# Reviewing a minibinder for a bacterial cyclase

The binder covers a patch of a cyclase from the Terrabacteria group where a helical stretch, a proline-containing loop and a strand lie side by side. The target sequence may represent just one domain of the protein.

Target: MATMFVKHTVNDYASWKRVYDDFAQYRKENGVTGASVHRDAADPNTLVVTHQFGSLSQAQAFANSEELKSTMEKAGVSGPPEIWFTEDVESTPY

Starting binder, 87 residues: SDEDIENLSLDELMAEAFRAVRELRRKSKSAEAKAAMKAFFDLVYQGQLDVIAARMESPEAGRRAERKLKRILRRFIRLFRRLLAKA

Co-folded model of the target and the binder:
């Protein structure tokens, strides 16, 4: 299982969130099995977003899709995101 | 100065490029600035994905992809600085 991390600054959170939520069906259809949205505590327009996938190949294909690139532009990100991928080792609910 | 970026790491170049684009976006509404910011987004986004994929292939491929992304970042930092000087 793999996780894609995206850090980016947005122009307006509420506007970004509407576009993000409208993209939910595309995420489900393209291999996203879970997601989380985090706002930086000191700068709440800086976001860290995670997307879980069954494989790294699915994560990379999603990141390369024209649909994702288009929706990020529509959502009002202020520059290219910082992106990285991880192999999931464990997740522990307490 | 443009020479100050020649020896920066990838992380340092990313940080400087993001700083410059934020300032340009605040100070300029010109069509030229908008086009430059869009090209920057597209090329740097893809460049990051290319570095990630290349590193999975080999350390050498990763280093080649990183050098390419650094060249892209330096080019945009210089462009943004020129556009800011005009703003």
């Amino acid at each position: 299982m793999a996780t894609m991390f995206v850090k980016h600054t947005v122009n307006d959170y509420a506007s970004w969130k509407r576009v993000y939520d409208d993209f939910a069906q595309y995420r489900k259809e393209n291999g996203v099995t879970g997601a989380s949205v985090h706002r930086d505590a000191a700068d709440p327009n800086t976001l860290v977003v995670t997307h879980q996938f069954g494989s790294l190949s699915q994560a990379q294909a999603f990141a390369n899709s024209e649909e994702l690139k288009s929706t990020m532009e529509k959502a009002g990100v202020s520059g290219p995101p910082e992106i990285w991928f991880t192999e999931d080792v464990e997740s522990t609910p307490y | 100065s443009d020479e100050d970026i020649e020896n920066l790491s990838l992380d340092e170049l990313m940080a400087e490029a993001f700083r410059a684009v934020r300032e340009l976006r605040r100070k300029s509404k010109s069509a030229e600035a908008k086009a430059a910011m869009k090209a920057f987004f597209d090329l740097v986004y893809q460049g990051q994905l290319d570095v990630i994929a290349a590193r999975m292939e080999s350390p050498e491929a990763g280093r080649r992809a990183e050098r390419k992304l650094k060249r892209i970042l330096r080019r945009f930092i210089r462009l943004f600085r020129r556009l800011l000087a005009k703003a």

The binder's third helix lies across the patch, meeting target residues such as A63, M72, I83 and F85, while its second helix reaches the target loop from S78 to P81. All structures and binding effects here are computed, so experiments might tell a different story.

Each trial makes one or more replacements in the best binder so far, called the parent. Only an improvement changes the parent.

## Trial 1: positions 18 and 25

Should F to W at position 18 and R to T at position 25 be adopted, the target is predicted to be held more weakly. The larger ring keeps target P80 and trades E82 for G79, while threonine loses arginine's contact with target S78. Either replacement could be responsible.

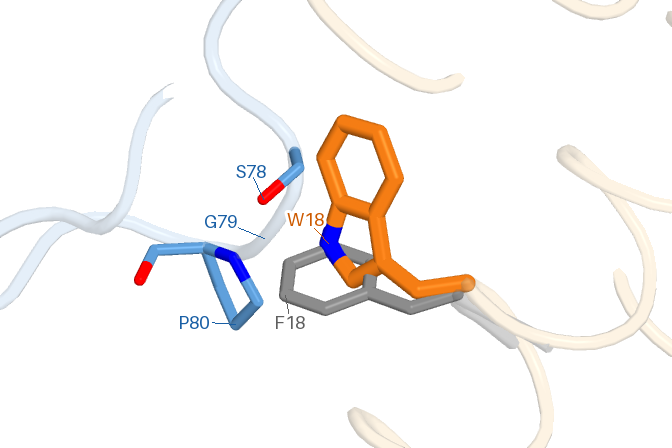
F to W at position 18 near target S78, G79 and P80, with the old binder laid onto the new pose, the old side chain gray, the new one orange and target residues blue. The close-ups each come from a single predicted structure, whose polar contacts are dashed; some don't hold up in repeat predictions, and the text doesn't count them.

## Trial 2: position 49

For L to D at position 49, the consequence is far worse predicted binding. The parent's leucine nestles among target A63, N64, I83 and F85; with aspartate, the binder cannot be placed reliably. Burying a charge in this largely nonpolar site is probably too costly.

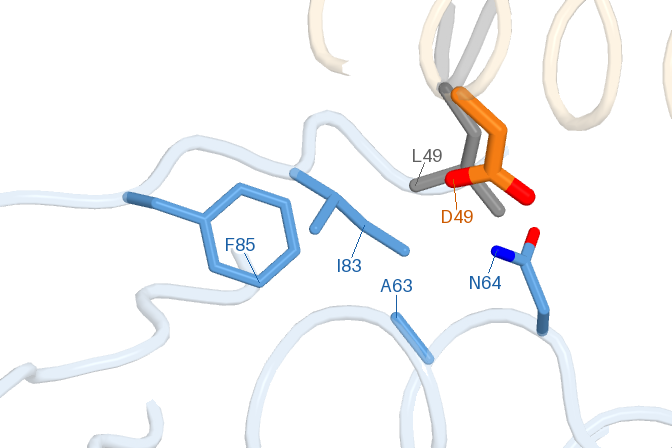
L to D at position 49, with target A63, N64, I83 and F85.

## Trial 3: position 52

Put simply, I to V at position 52 is expected to make the binder stick less tightly. Valine, one carbon smaller, still meets target F85 and adds Q60, so the contacts do not explain the loss.

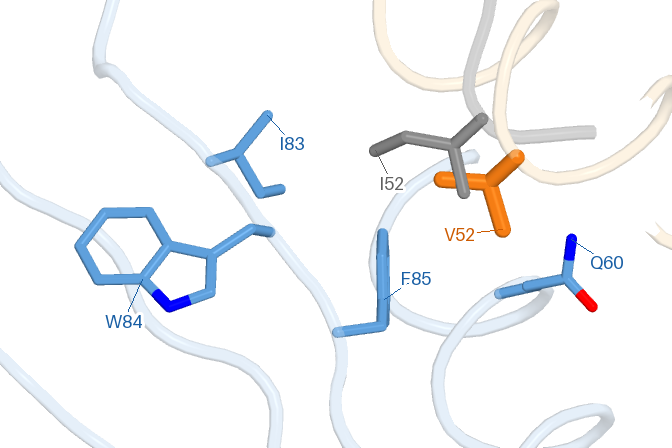
I to V at position 52, near target Q60 and F85.

## Trial 4: position 41

With F to W at position 41, the target is predicted to be held about as tightly. Tryptophan keeps target M72 and G79 to P81, loses V77 and hydrogen-bonds to the G79 backbone. Gain and loss may cancel.

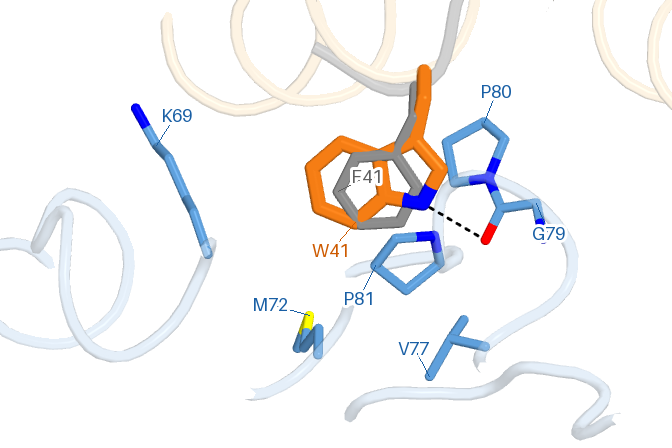
F to W at position 41, among target M72, V77 and G79.

## Trial 5: position 40

Here the replacement is F to Y at position 40, and predicted binding holds. Either ring rests against target P80, suggesting the hydroxyl adds little. Binder F18 loses target P80 and E82 without evident net cost.

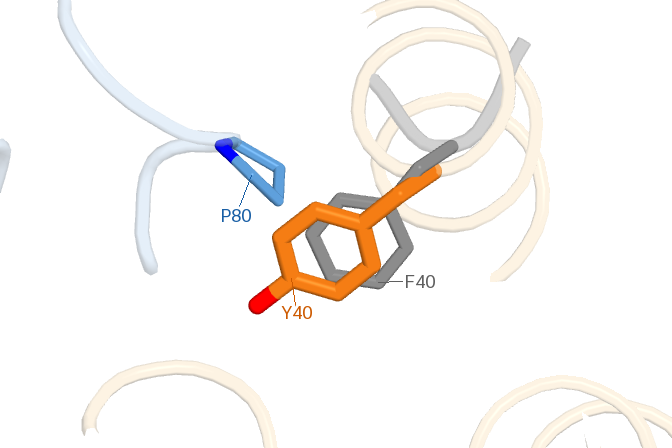
F to Y at position 40, beside target P80.

## Trial 6: positions 14 to 52 region

Together, F to W at position 18, M to R at 37, V to A at 44 and I to T at 52 leave the modelled binder sticking much as before. Binder W18 spans target S78 to P81, and threonine hydrogen-bonds to the target's I83 backbone. Alanine loses target P80, binder R25 loses target S78, and position 37 still has no lasting contact. These shifts may offset one another, and the starting design remains the parent.

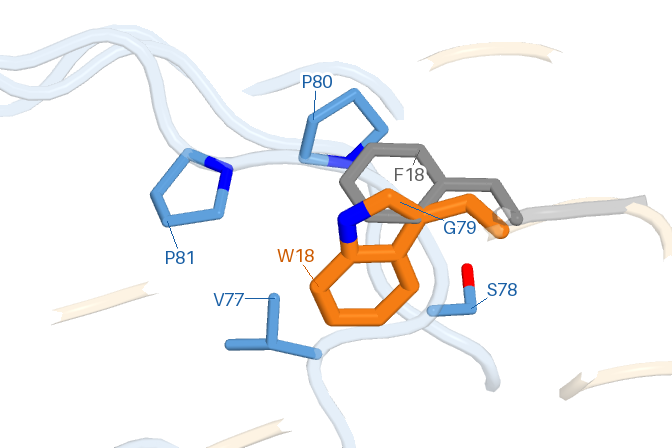
F to W at position 18 by target V77 to P81, with the old binder laid onto the new pose.

## Trial 7: position 21

Should V to R at position 21 be adopted, a tighter hold is predicted. Valine only grazes target S78, whereas the long, positive arginine forms a salt bridge with target E73, the likely source of the gain. Nearby contacts shift too, bringing binder M14 against target P80. This design becomes the parent.

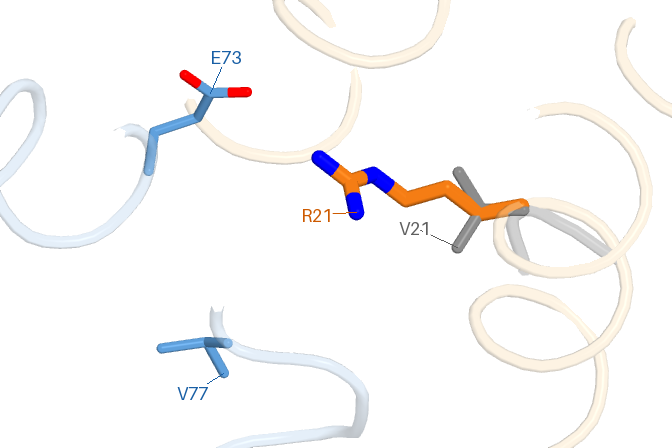
V to R at position 21 near target E73 and V77, with the old binder laid onto the new pose.

## Trial 8: positions 18, 22, 48 and 56

The replacements are F to Y at position 18, R to E at 22, Q to K at 48 and M to E at 56: predicted binding worsens greatly. Binder E22 loses arginine's hydrogen bond to the target's S78 backbone, and binder E56 trades contact with target L56 for a hydrogen bond to Q60. Tyrosine stays on the loop, and lysine keeps the bond to target P81. The lost hydrogen bond may matter, but no cause is isolated.

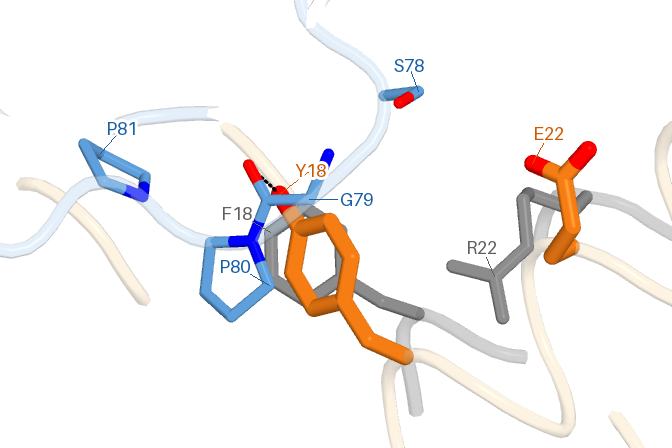
F to Y at position 18 and R to E at 22, along target S78 to P81.

## Trial 9: position 45

Put simply, Y to E at position 45 is predicted to make the binder stick far less tightly. Tyrosine hydrogen-bonds to the target's A63 backbone and sets its ring against K69, M72 and I83. Glutamate leaves the binding geometry uncertain, probably because a short, charged side chain can do neither job.

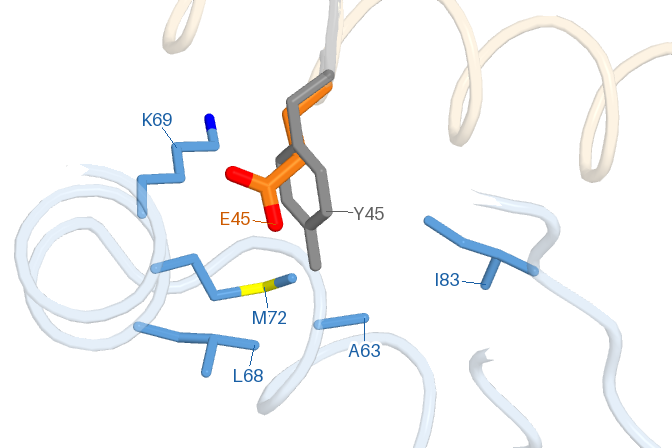
Y to E at position 45, among target A63, K69, M72 and I83.

## Trial 10: positions 18 and 49

With F to Q at position 18 and L to Q at 49, the predicted hold is far weaker. Binder Q18 bonds to the target's P80 backbone but gives up G79 and P81. Binder Q49 only brushes leucine's former site and loses target F85. A new hydrogen bond apparently cannot repay so much lost nonpolar contact.

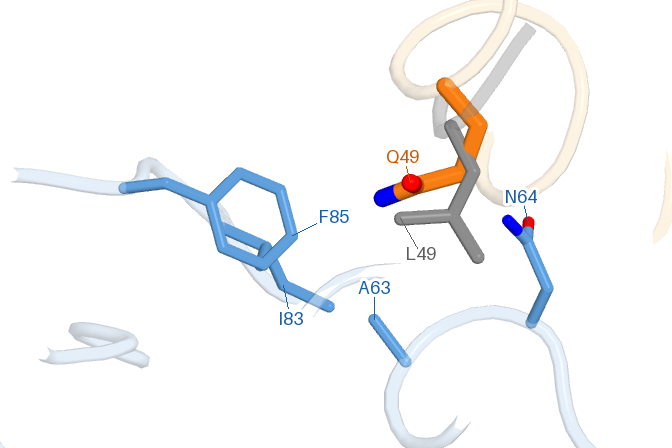
L to Q at position 49, with target A63, N64, I83 and F85.

## Trial 11: position 18

This time F to W at position 18 comes alone, and predicted binding improves. The broader ring keeps target G79 to P81 and extends to V77 and S78, plausibly because glycine and proline offer a good resting surface for a flat aromatic group. The loss in trial 1 may therefore reflect the threonine at binder position 25, or the different parent. W18 is carried forward.

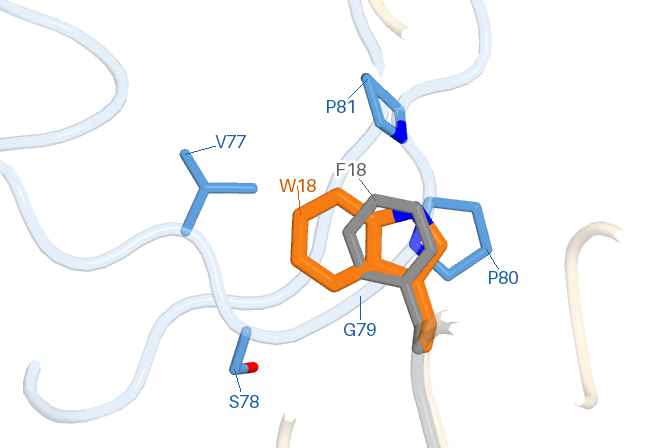
F to W at position 18, along target V77 to P81.

## Trial 12: position 8

In short, L to M at position 8 leaves the modelled binder sticking about as before. Neither side chain at this binder loop position makes lasting contact with the target, and leucine stays.

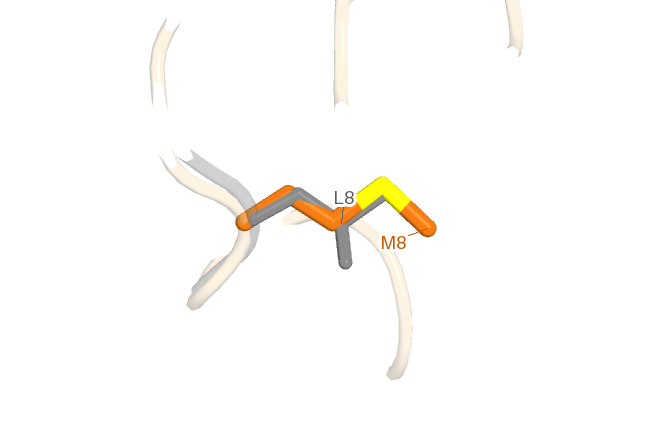
L to M at position 8, with no target residue close enough to draw.

## Trial 13: positions 18 and 22

Should W to H at position 18 and R to Q at 22 be adopted, a weaker hold is expected. Histidine covers only target P80, and glutamine loses the bond to the target's S78 backbone. Binder R21 picks up that bond, seemingly without making up for the reduced coverage of the loop.

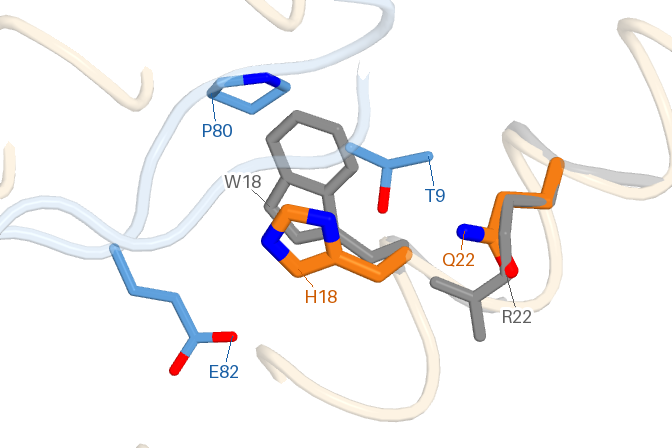
W to H at position 18 and R to Q at 22 near target T9, P80 and E82, with the old binder laid onto the new pose.

## Trial 14: positions 14, 18, 48 and 56

For M to W at position 14, W to L at 18, Q to W at 48 and M to I at 56, the consequence is far worse predicted binding. Binder L18 scarcely reaches target P80. Position 14 shifts from target P80 to E82, position 48 moves its backbone bond from target P81 to I83, and position 56 stays peripheral. Uncovering the loop is a plausible cause, though not an isolated one.

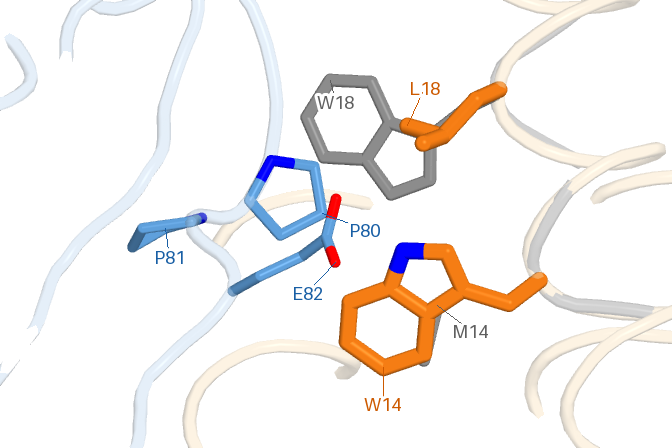
W to L at position 18 and M to W at 14 by target P80 to E82, with the old binder laid onto the new pose.

## Trial 15: positions 37 and 53

Put simply, M to R at position 37 and A to L at 53 are predicted to make the binder stick more tightly. Leucine reaches target Q60, where alanine has no lasting contact, while position 37 stays off the interface. That points toward leucine without proving it. Both replacements enter the parent.

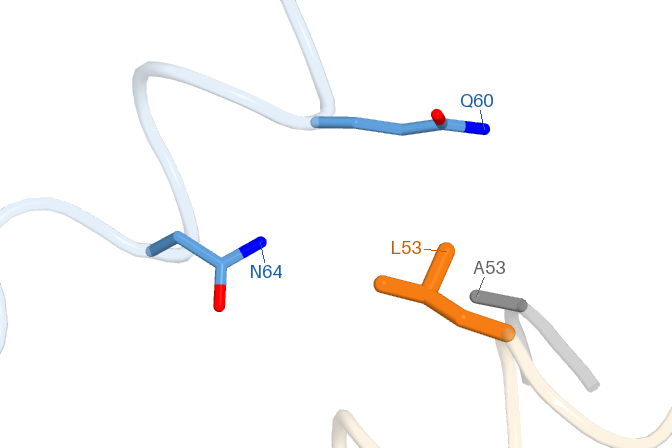
A to L at position 53, near target Q60 and N64.

## Trial 16: positions 25, 41, 52 and 53

With R to A at position 25, F to Y at 41, I to L at 52 and L to F at 53, the predicted hold is far weaker. Alanine loses target N11, and tyrosine loses target M72 and V77, perhaps because its hydroxyl suits that nonpolar spot poorly. Position 52 keeps its partners, and binder F53 adds target F85. The individual effects cannot be separated.

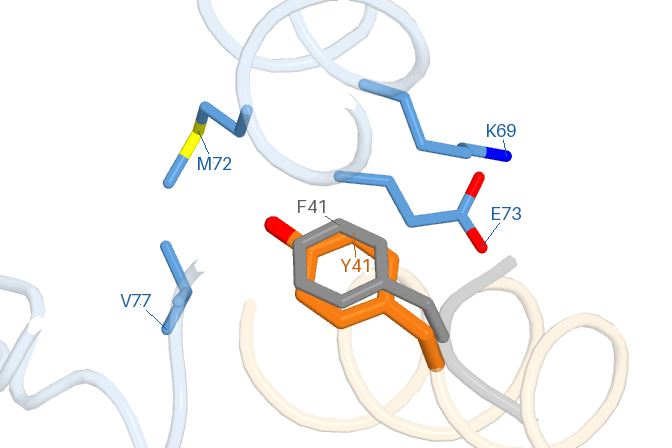
F to Y at position 41, among target K69, M72, E73 and V77.

## Trial 17: positions 14, 42, 44 and 52

The replacements are M to N at position 14, D to S at 42, V to A at 44 and I to T at 52: predicted binding improves. Threonine keeps target F85 while hydrogen-bonding to the I83 backbone, which isoleucine's side chain cannot do. Asparagine retains target P80, serine eases away from target K69, and position 44 remains out of contact. The new bond may help, although it also appears in trial 6 without a net gain. All four replacements are kept.

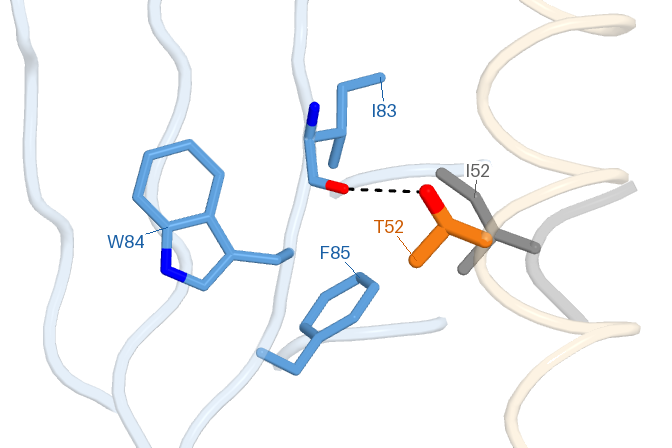
I to T at position 52, beside target I83, W84 and F85.

## Trial 18: position 18

In short, W to R at position 18 is expected to make the binder stick far less tightly. Arginine touches target G79 and bonds to the P80 backbone, but covers less of the loop. Binder R21 also loses its salt bridge and binder R22 its backbone bond, suggesting that the ring helps position its neighbours.

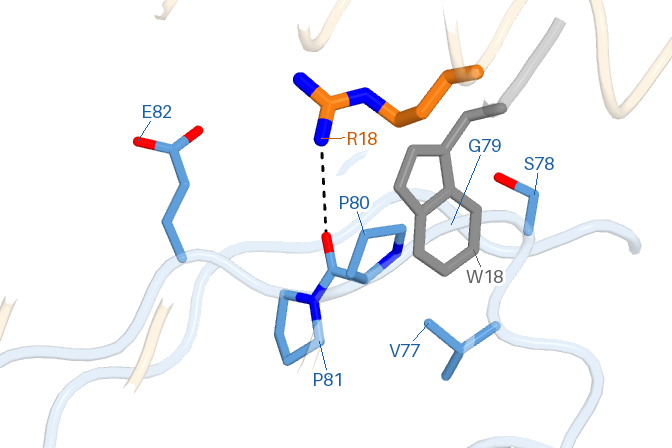
W to R at position 18, along target V77 to E82.

## Trial 19: position 48

Should Q to M at position 48 be adopted, the predicted hold is about equal. Glutamine only skims target P81, while methionine lies against P81 and E82. The added contact brings no clear benefit, so glutamine stays.

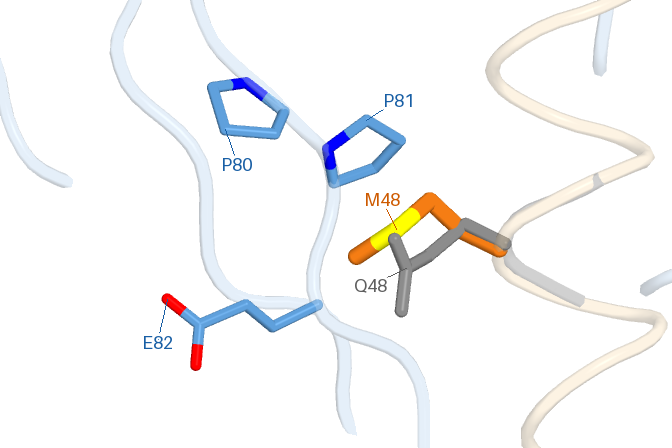
Q to M at position 48, near target P80, P81 and E82.

## The resulting design and what the target favors

The best design comes from trial 17, with a confidently modelled interface and far better predicted binding than the start. Its new residues are N14, W18, R21, R37, S42, A44, T52 and L53.

Final binder: SDEDIENLSLDELNAEAWRARRELRRKSKSAEAKAARKAFFSLAYQGQLDVTLARMESPEAGRRAERKLKRILRRFIRLFRRLLAKA

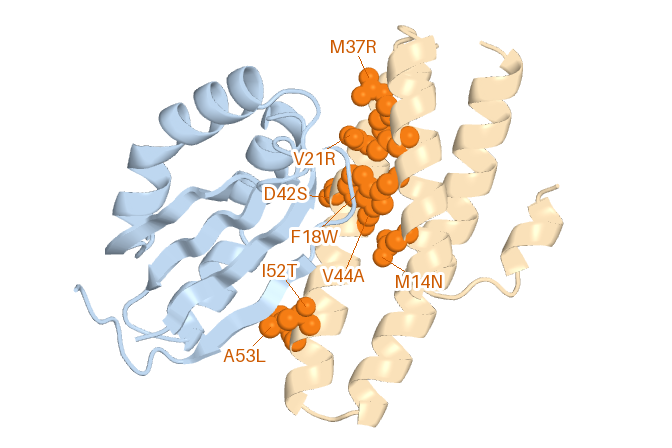
The final complex, with the target pale blue, the binder pale orange and side chains that differ from the start as orange spheres.

The predictions favor a largely nonpolar core on the binder's third helix. Tyrosine at position 45 lies against target M72 and I83 and bonds to the A63 backbone, leucine at 49 sits beside target I83 and F85, and phenylalanine or tryptophan at 41 covers target M72. On the second helix, they favor tryptophan at 18 over the target's glycine and proline loop, and arginine at 21 opposite target E73.

Support is less direct for binder R22 and T52, which bond to the target backbone, and for binder L53 against target Q60, since these are tested only in combinations. The replacements tried alone at binder positions 8, 40 and 48 change little.

The predictions argue most strongly against acidic residues at binder positions 45 and 49 and arginine at 18, and also against valine at 52. Designs that give up a large ring at 18 consistently fare worse, even when they gain a hydrogen bond.